A methionine in a surface loop, with a histidine on the helix nearby, marks the site considered here. The target is a thioredoxin family protein from Wenzhouxiangella, and its designed partner is an 81-residue minibinder.

Target sequence: MLRKKFPLILILVALTWSCASASDEPEPLDTMTMHVFMSETCPHCRAQKPFLASLDASNPELEILHLEVMTTREHHELLRNMAGLHGVQPGSVPMIFFGGRVWTGDSRQIRREIADHVEDCLNGGCPL

Starting binder: DEDGPEYFAFPYIELDPERKVVSVEFYDGGRVEIELKYFESDEYIRIMRRALRERGLSDEEIEQILTTMRRLYDKYRRENQ

Backbone model:
Amino acid sequence: MLRKKFPLILILVALTWSCASASDEPEPLDTMTMHVFMSETCPHCRAQKPFLASLDASNPELEILHLEVMTTREHHELLRNMAGLHGVQPGSVPMIFFGGRVWTGDSRQIRREIADHVEDCLNGGCPL
Amino acid sequence: DEDGPEYFAFPYIELDPERKVVSVEFYDGGRVEIELKYFESDEYIRIMRRALRERGLSDEEIEQILTTMRRLYDKYRRENQ
Repeated sequence: MLRKKFPLILILVALTWSCASASDEPEPLDTMTMHVFMSETCPHCRAQKPFLASLDASNPELEILHLEVMTTREHHELLRNMAGLHGVQPGSVPMIFFGGRVWTGDSRQIRREIADHVEDCLNGGCPL
Repeated sequence: DEDGPEYFAFPYIELDPERKVVSVEFYDGGRVEIELKYFESDEYIRIMRRALRERGLSDEEIEQILTTMRRLYDKYRRENQ
């Protein structure tokens, strides 16, 4: 993109023509963030990764943060704070916060609920 | 009563090179530590498993903690060869 031919000249020209555009570069989508608290030693967290990768790929408005909690103090404290805001205690990993809801653990039912809530939030907004 | 499907206290685990320990800090402020010398053999496993069972953790929770402690020690050893 900027590297081939002469990106400097193209950059300058683009600045002078900076209409709103970028029709192929639309304004950034508003994104909703899913916080996935996990550990690298958690078998359920590893098993859940393909599901989360599929969910991410299917939903460009969704941002998934993978937050290791056992060796990263900032993430460990964030889990405490987010759990408190949702009226729960920190639970087993994986623990997922999205759209005002919390899921602890991993199962077919939990994955179905997560996918359904993501669709609800991204299509009609979440009734938080 | 139980809080939802299950409860697991997620400890923060840290290797302190100056004090030569690995520490495990629980959300309730409880703390368990073990000296790095016990990682030269598998002795840390026996010591920590006992301590963590006394806190009421399940075998699955304990194995996750022990594995994390080993990973921290192995990283430290590589960086301080």

In the starting complex, the binder's loop residue Phe10 rests on that methionine, Met70, while Tyr12 in strand 1 and Tyr27 in another loop meet the target's His76. Binder Glu14 and Glu25 form salt bridges with target Arg73, and helix 3 runs past target Thr41. All structures and binding outcomes here are computer predictions rather than measurements. Each variant is built on and compared with the template, the best design up to that point.

Variant 1, p.Glu6Asp/p.Phe10Tyr/p.Leu72Lys, is a much poorer predicted binder. In the template, Phe10 lies against target Met70, Ser92 and Val93, Leu72 in helix 3 meets target Thr71, and loop residue Glu6 has no lasting partner. The variant cannot be placed reliably on the target. Adding a hydroxyl and a charge at two nonpolar side chains may be costly, but their effects cannot be separated.

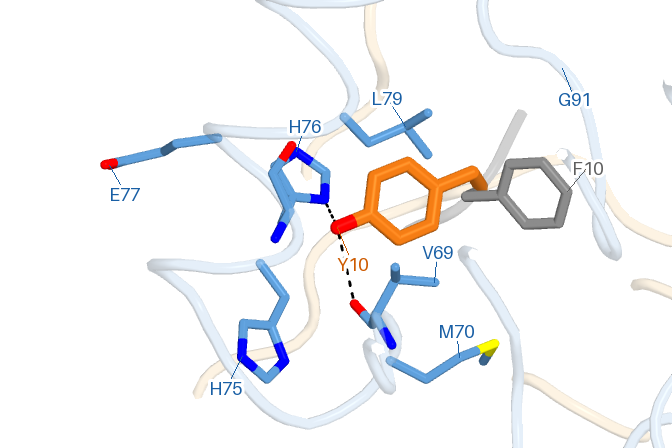
p.Phe10Tyr near target Met70, His76 and Leu79, with the old side chain gray, the new one orange and target residues blue. Each close-up shows one of several predicted models, with close polar atoms joined by dashes; only those that persist from model to model count as bonds in the text.

Variant 2, p.Pro5Lys/p.Glu6Ala/p.Thr67Asp, leaves predicted affinity about the same and is not kept. Loop position 5 stays out of the interface, Ala6 grazes target Gln89 and Pro90, and Asp67 in helix 3 leans on target Thr41 as threonine does. New contacts from binder Ala9 to target Gly91 and binder Glu61 to target Ser92 bring no net benefit.

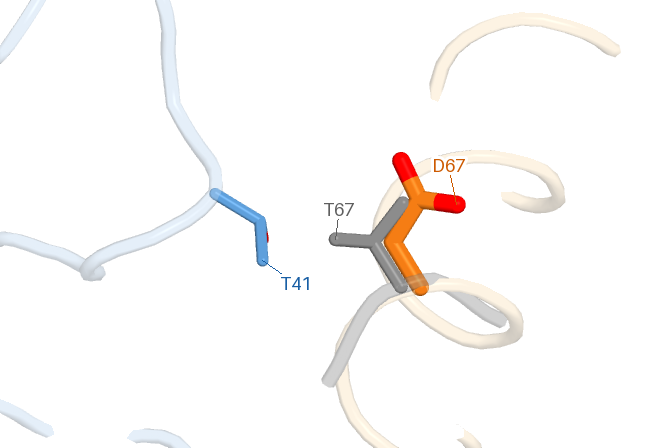
p.Thr67Asp beside target Thr41.

Variant 3, p.Ala9Leu/p.Phe10Leu/p.Tyr27Glu, is predicted to be harmless but no improvement, so the template stands. Leu9 only brushes the target, while Leu10 settles against target Val69, Met70 and Val93. Tyr27 hydrogen-bonds to target His76 and lies against His76, Arg80 and Pro90; glutamate trades all this for a salt bridge to Arg80. An even result can conceal gains and losses that cancel.

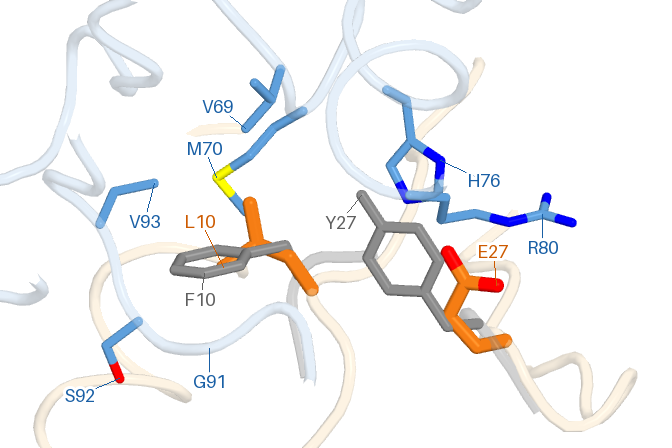
p.Phe10Leu and p.Tyr27Glu with target Met70, His76, Arg80 and Val93.

With variant 4, p.Glu6Asp/p.Phe10Met/p.Tyr27Met, predicted affinity is essentially unchanged, and so the template remains. Asp6 stays free, and Met10 reaches target Val69, Leu79, Ser92 and Val93. Met27 covers the same residues as tyrosine without its hydrogen bonds, and target Met70 gains binder Pro11 as a neighbor while losing Thr68. Flexible nonpolar side chains appear to be adequate stand-ins for the two rings, at least as a pair.

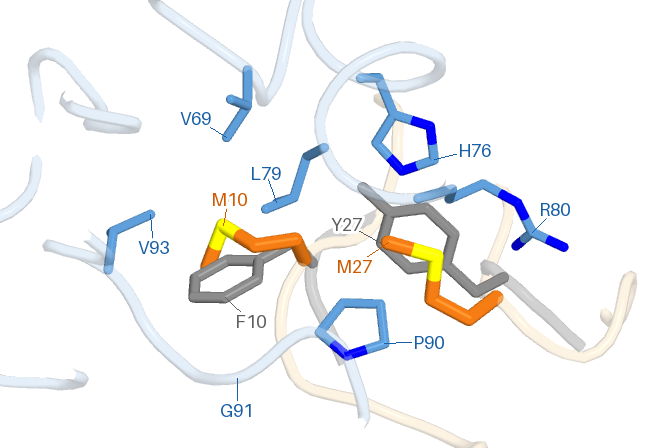
p.Phe10Met and p.Tyr27Met among target Val69, His76, Leu79, Arg80 and Pro90.

Variant 5, p.Tyr12Thr/p.Ile13Asp/p.Tyr27Thr, is expected to hurt badly. The template's Tyr12 spans target Thr71, Thr72, Arg73 and His76, and Ile13 makes a backbone-to-backbone hydrogen bond with target Met70. No trustworthy complex emerges for the variant. Threonine probably lacks the reach of either tyrosine, and aspartate, a poor strand former, may unsettle the backbone pairing.

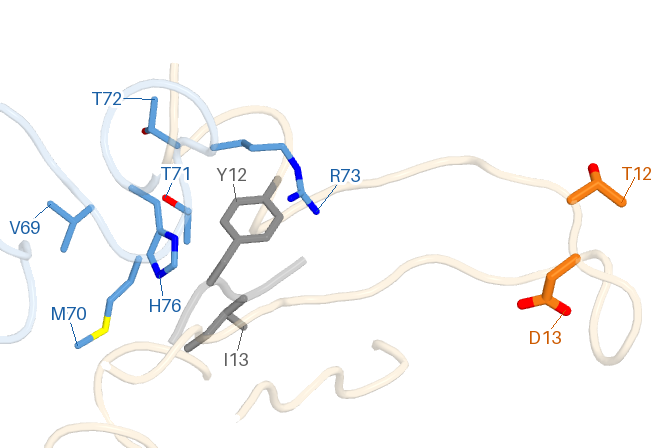
p.Tyr12Thr and p.Ile13Asp laid onto the template's pose, by target Met70, Thr71, Arg73 and His76.

For variant 6, p.Pro11Phe/p.Glu25Tyr, predicted affinity is far lower. Pro11, in the loop just before strand 1, only skims target Val69, Met70 and His76 in the template, while Glu25 in strand 2 pairs with target Arg73. The variant's position on the target is uncertain. Losing the negative charge, or replacing a rigid proline with a bulky ring, could each account for the decline.

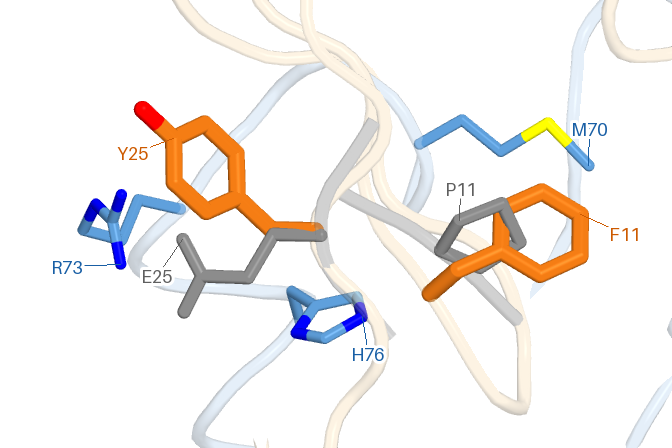
p.Glu25Tyr and p.Pro11Phe laid onto the template's pose, with target Met70, Arg73 and His76.

Variant 7, p.Pro11Arg/p.Gln64Arg/p.Thr67Val, is predicted to be very harmful. Gln64 and Thr67 of helix 3 both rest on target Thr41 in the template, and the variant gives no dependable contacts to compare. Two long, charged side chains may be hard to accommodate. Both variants lacking Pro11 fare badly, which suggests that it shapes the loop, though neither isolates it.

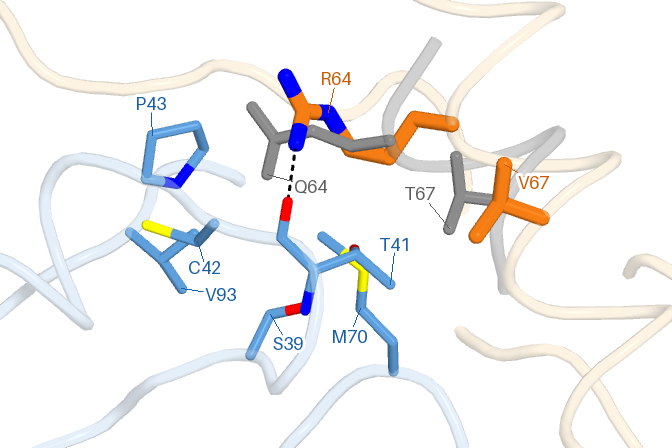
p.Gln64Arg and p.Thr67Val near target Ser39, Thr41, Cys42 and Pro43.

Variant 8, p.Glu6Asp/p.Leu72Phe, is a far poorer predicted binder. Leu72 sits against target Thr71 in the template, but the variant finds no convincing placement. Since Asp6 is tolerated in variant 4, position 72 is the likelier cause. Both lysine and phenylalanine there accompany large losses, as might happen in a space that suits leucine's size and nonpolar character.

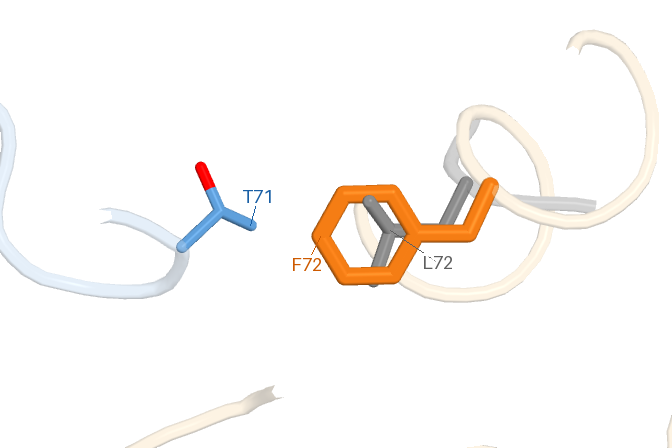
p.Leu72Phe laid onto the template's pose, next to target Thr71.

Variant 9, p.Phe10Leu, is a better predicted binder and becomes the template. Leucine keeps the contacts with target Met70 and Val93, although the Ser92 contact and the backbone hydrogen bond to His76 drop out. Elsewhere, binder Ala9 meets target Gly91, and binder Glu60 and Glu61 hydrogen-bond to target His44 and Ser92, respectively. A smaller aliphatic side chain may fit this nonpolar patch more easily than a ring, letting the rest of the binder settle.

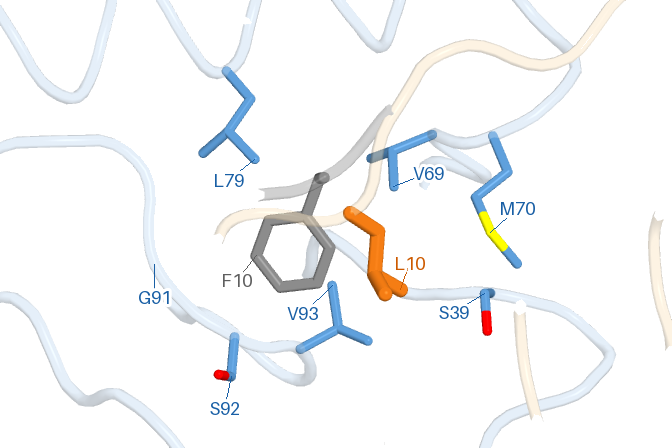
p.Phe10Leu among target Val69, Met70, Ser92 and Val93.

Variant 10, p.Tyr7Phe/p.Tyr27Asp/p.Thr67Glu, is expected to hurt. Phe7, in the binder's first loop, picks up target Ser92, and Glu67 stays on Thr41. Asp27, however, loses tyrosine's hydrogen bonds and only grazes target Arg80, Pro90 and Gly91. Binder Leu10 and Pro11 gain contacts while Ala9 and Glu60 lose theirs. The short aspartate is a plausible cause, but the three substitutions are not tested apart.

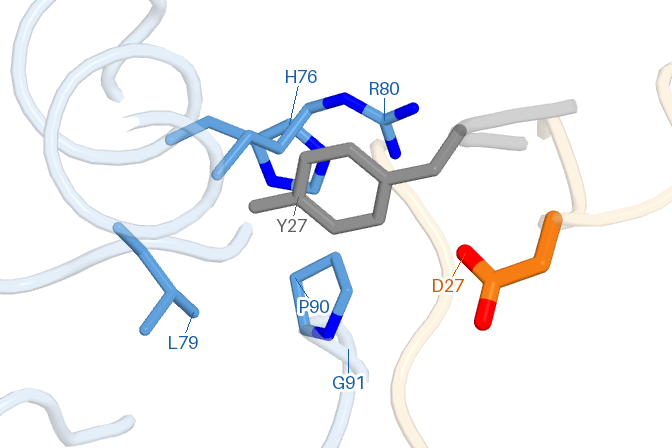
p.Tyr27Asp near target His76, Arg80, Pro90 and Gly91.

With variant 11, p.Ala9Ser/p.Gln64Met, predicted affinity is higher, and both substitutions join Leu10 in the template. Ser9 gives up alanine's contacts with target Pro90 and Gly91. Met64 retains the backbone hydrogen bond to target Thr41 and the contact with Cys42, but loses glutamine's hydrogen bond to Ser39 and its packing against Thr41. The bond from binder Glu61 to target Ser92 also goes. These losses do not explain the gain, although a nonpolar side chain may suit the surface around Cys42.

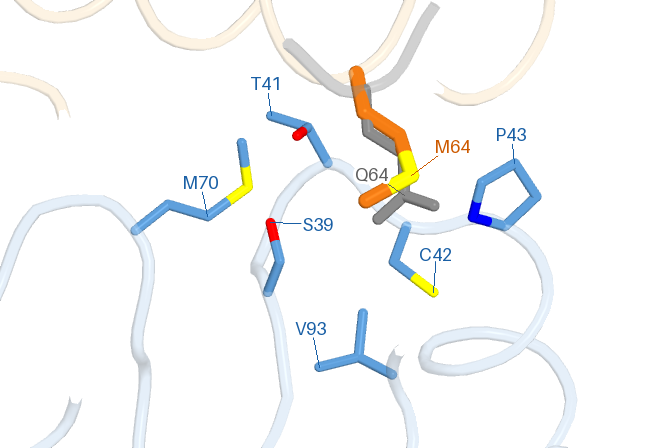
p.Gln64Met beside target Ser39, Thr41, Cys42 and Pro43.

Variant 12, p.Tyr27Glu, is predicted to be harmful. Tyrosine's hydrogen bonds to target His76 and its broad packing give way to faint contact with Arg80 and Pro90, and the binder shifts on the target. A nearby arginine is apparently not enough to make an acid worth the loss of the ring. In variant 3, this cost may have offset the benefit of Leu10.

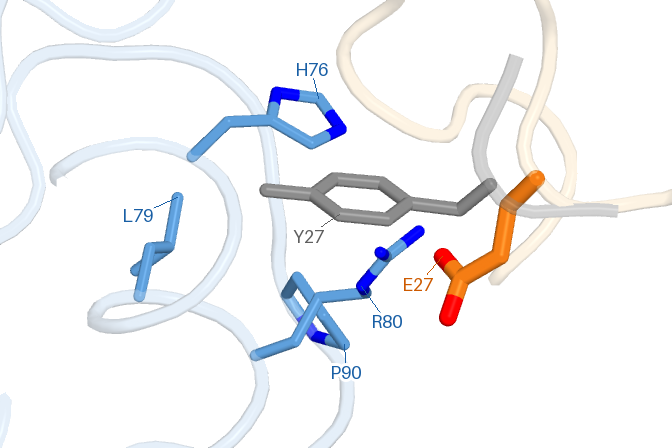
p.Tyr27Glu with target His76, Leu79, Arg80 and Pro90.

Variant 13, p.Gly4Ala/p.Tyr12Ser, has lower predicted affinity. Of the four target residues under Tyr12, serine reaches only His76. Ala4, in the first loop, brushes target Asp106 and Ser107, and binder Asp3, Tyr7 and Tyr27 gain contacts with target Gln109, Gly105 and Leu79, respectively. These scattered additions seem unable to replace the surface that the ring covers.

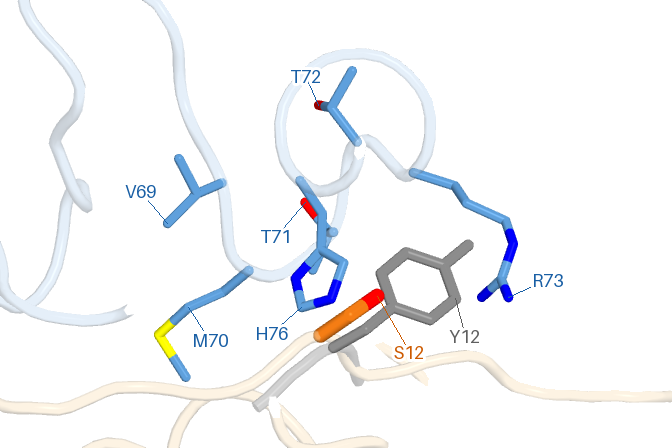
p.Tyr12Ser by target Thr71, Thr72, Arg73 and His76.

Variant 14, p.Tyr12Val, is expected to hurt severely. Valine still meets target Arg73 and His76 but loses Thr71 and Thr72. Here a single substitution isolates position 12. Valine generally favors strands, so the likely problem is its short reach across the target's loop.

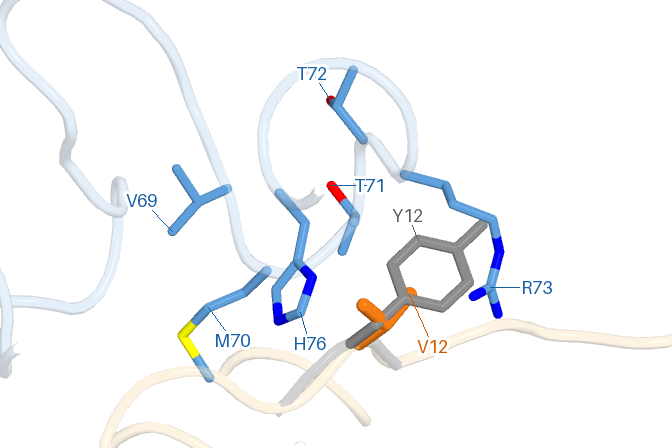
p.Tyr12Val facing target Thr71, Thr72, Arg73 and His76.

Variant 15, p.Asp1Ser/p.Phe8Asn/p.Leu57Tyr, is predicted to be helpful and becomes the template. All three positions lie in binder loops and have no lasting target contact beforehand. Afterward, only Asn8 comes near, lightly touching target Gly91 and Ser92. The contacts do not account for the improvement, and no one substitution can be credited. An effect on the binder's own conformation is possible.

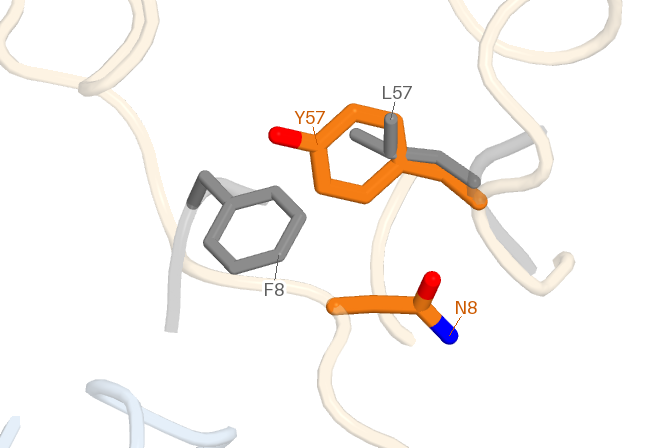
p.Phe8Asn and p.Leu57Tyr, with the earlier binder laid onto the new pose and no target residue close enough to draw.

Variant 16, p.Ser1Gln/p.Glu2Ala/p.Tyr12Val, is a poorer predicted binder. Positions 1 and 2 remain outside the interface. Val12 keeps target Arg73 and His76 as neighbors but loses Met70, Thr71, Thr72 and a backbone hydrogen bond to His76. Binder Met64 gains target Met70, while Ser9 parts from target Pro90 and Tyr27 loses contacts with His76. The result agrees in direction with variant 14 and suggests that Tyr12 also helps seat the nearby loops.

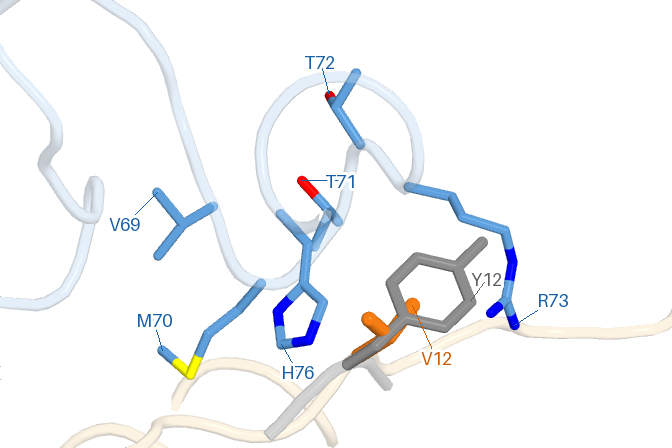
p.Tyr12Val alongside target Met70, Thr71, Thr72, Arg73 and His76.

For variant 17, p.Glu2Tyr/p.Leu10Tyr, predicted affinity is much lower. Tyr2 finds no steady partner, and Tyr10 keeps leucine's contacts with target Met70, Val93 and His76 while adding Ser92, so the contacts alone do not explain the loss. A larger ring with a polar hydroxyl may sit poorly on the nonpolar patch. Variant 1 fits that reading, although tyrosine is never tested alone here.

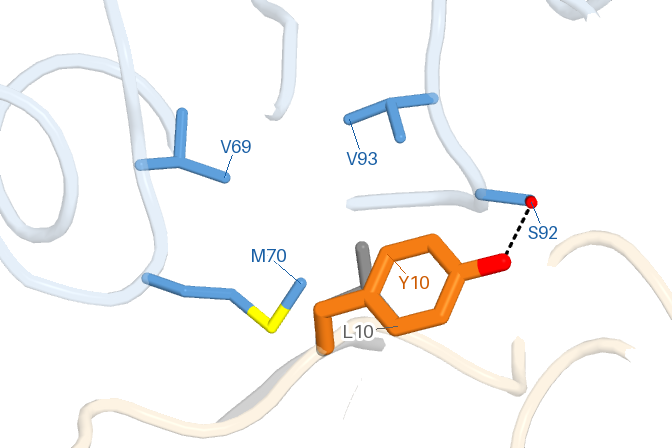
p.Leu10Tyr among target Val69, Met70, Ser92 and Val93.

The best design overall is variant 15, a far better predicted binder than the starting design, with a confidently modelled interface. It carries p.Asp1Ser/p.Phe8Asn/p.Ala9Ser/p.Phe10Leu/p.Leu57Tyr/p.Gln64Met.

Final binder: SEDGPEYNSLPYIELDPERKVVSVEFYDGGRVEIELKYFESDEYIRIMRRALRERGYSDEEIEMILTTMRRLYDKYRRENQ

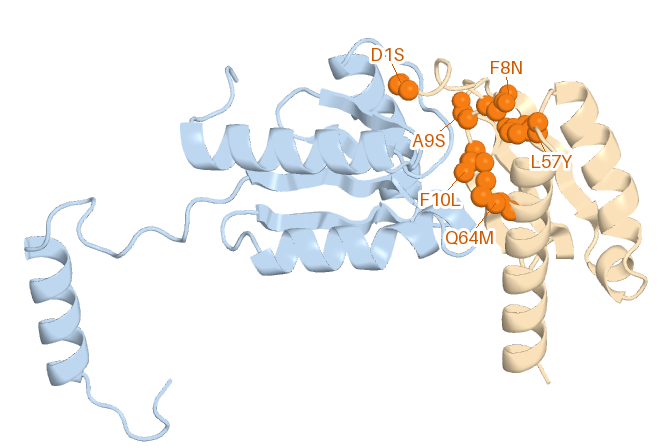
The final complex, with the target pale blue, the binder pale orange and the side chains that differ from the start as orange spheres.

For this target, the predictions favor a binder anchored by positions 10, 12 and 27. Position 10 does best with a medium-sized aliphatic side chain, leucine, against target Met70 and Val93. Position 12 favors tyrosine, whose ring spans target Met70 through Arg73 and reaches His76. Position 27 favors a large, uncharged side chain over target His76, Arg80 and Pro90, with tyrosine retained and methionine apparently tolerated.

Around these, the favored design keeps the backbone hydrogen bond from Ile13 to target Met70 and the acids Glu14 and Glu25 beside target Arg73. Its helix 3 places Met64 against target Thr41, Cys42, Pro43 and Val93, and Leu72 against target Thr71. The predictions argue most directly against a small side chain at position 12 or an acid at position 27. On the weaker evidence of combined substitutions, they also disfavor tyrosine at position 10 and the replacement of Pro11 or Leu72.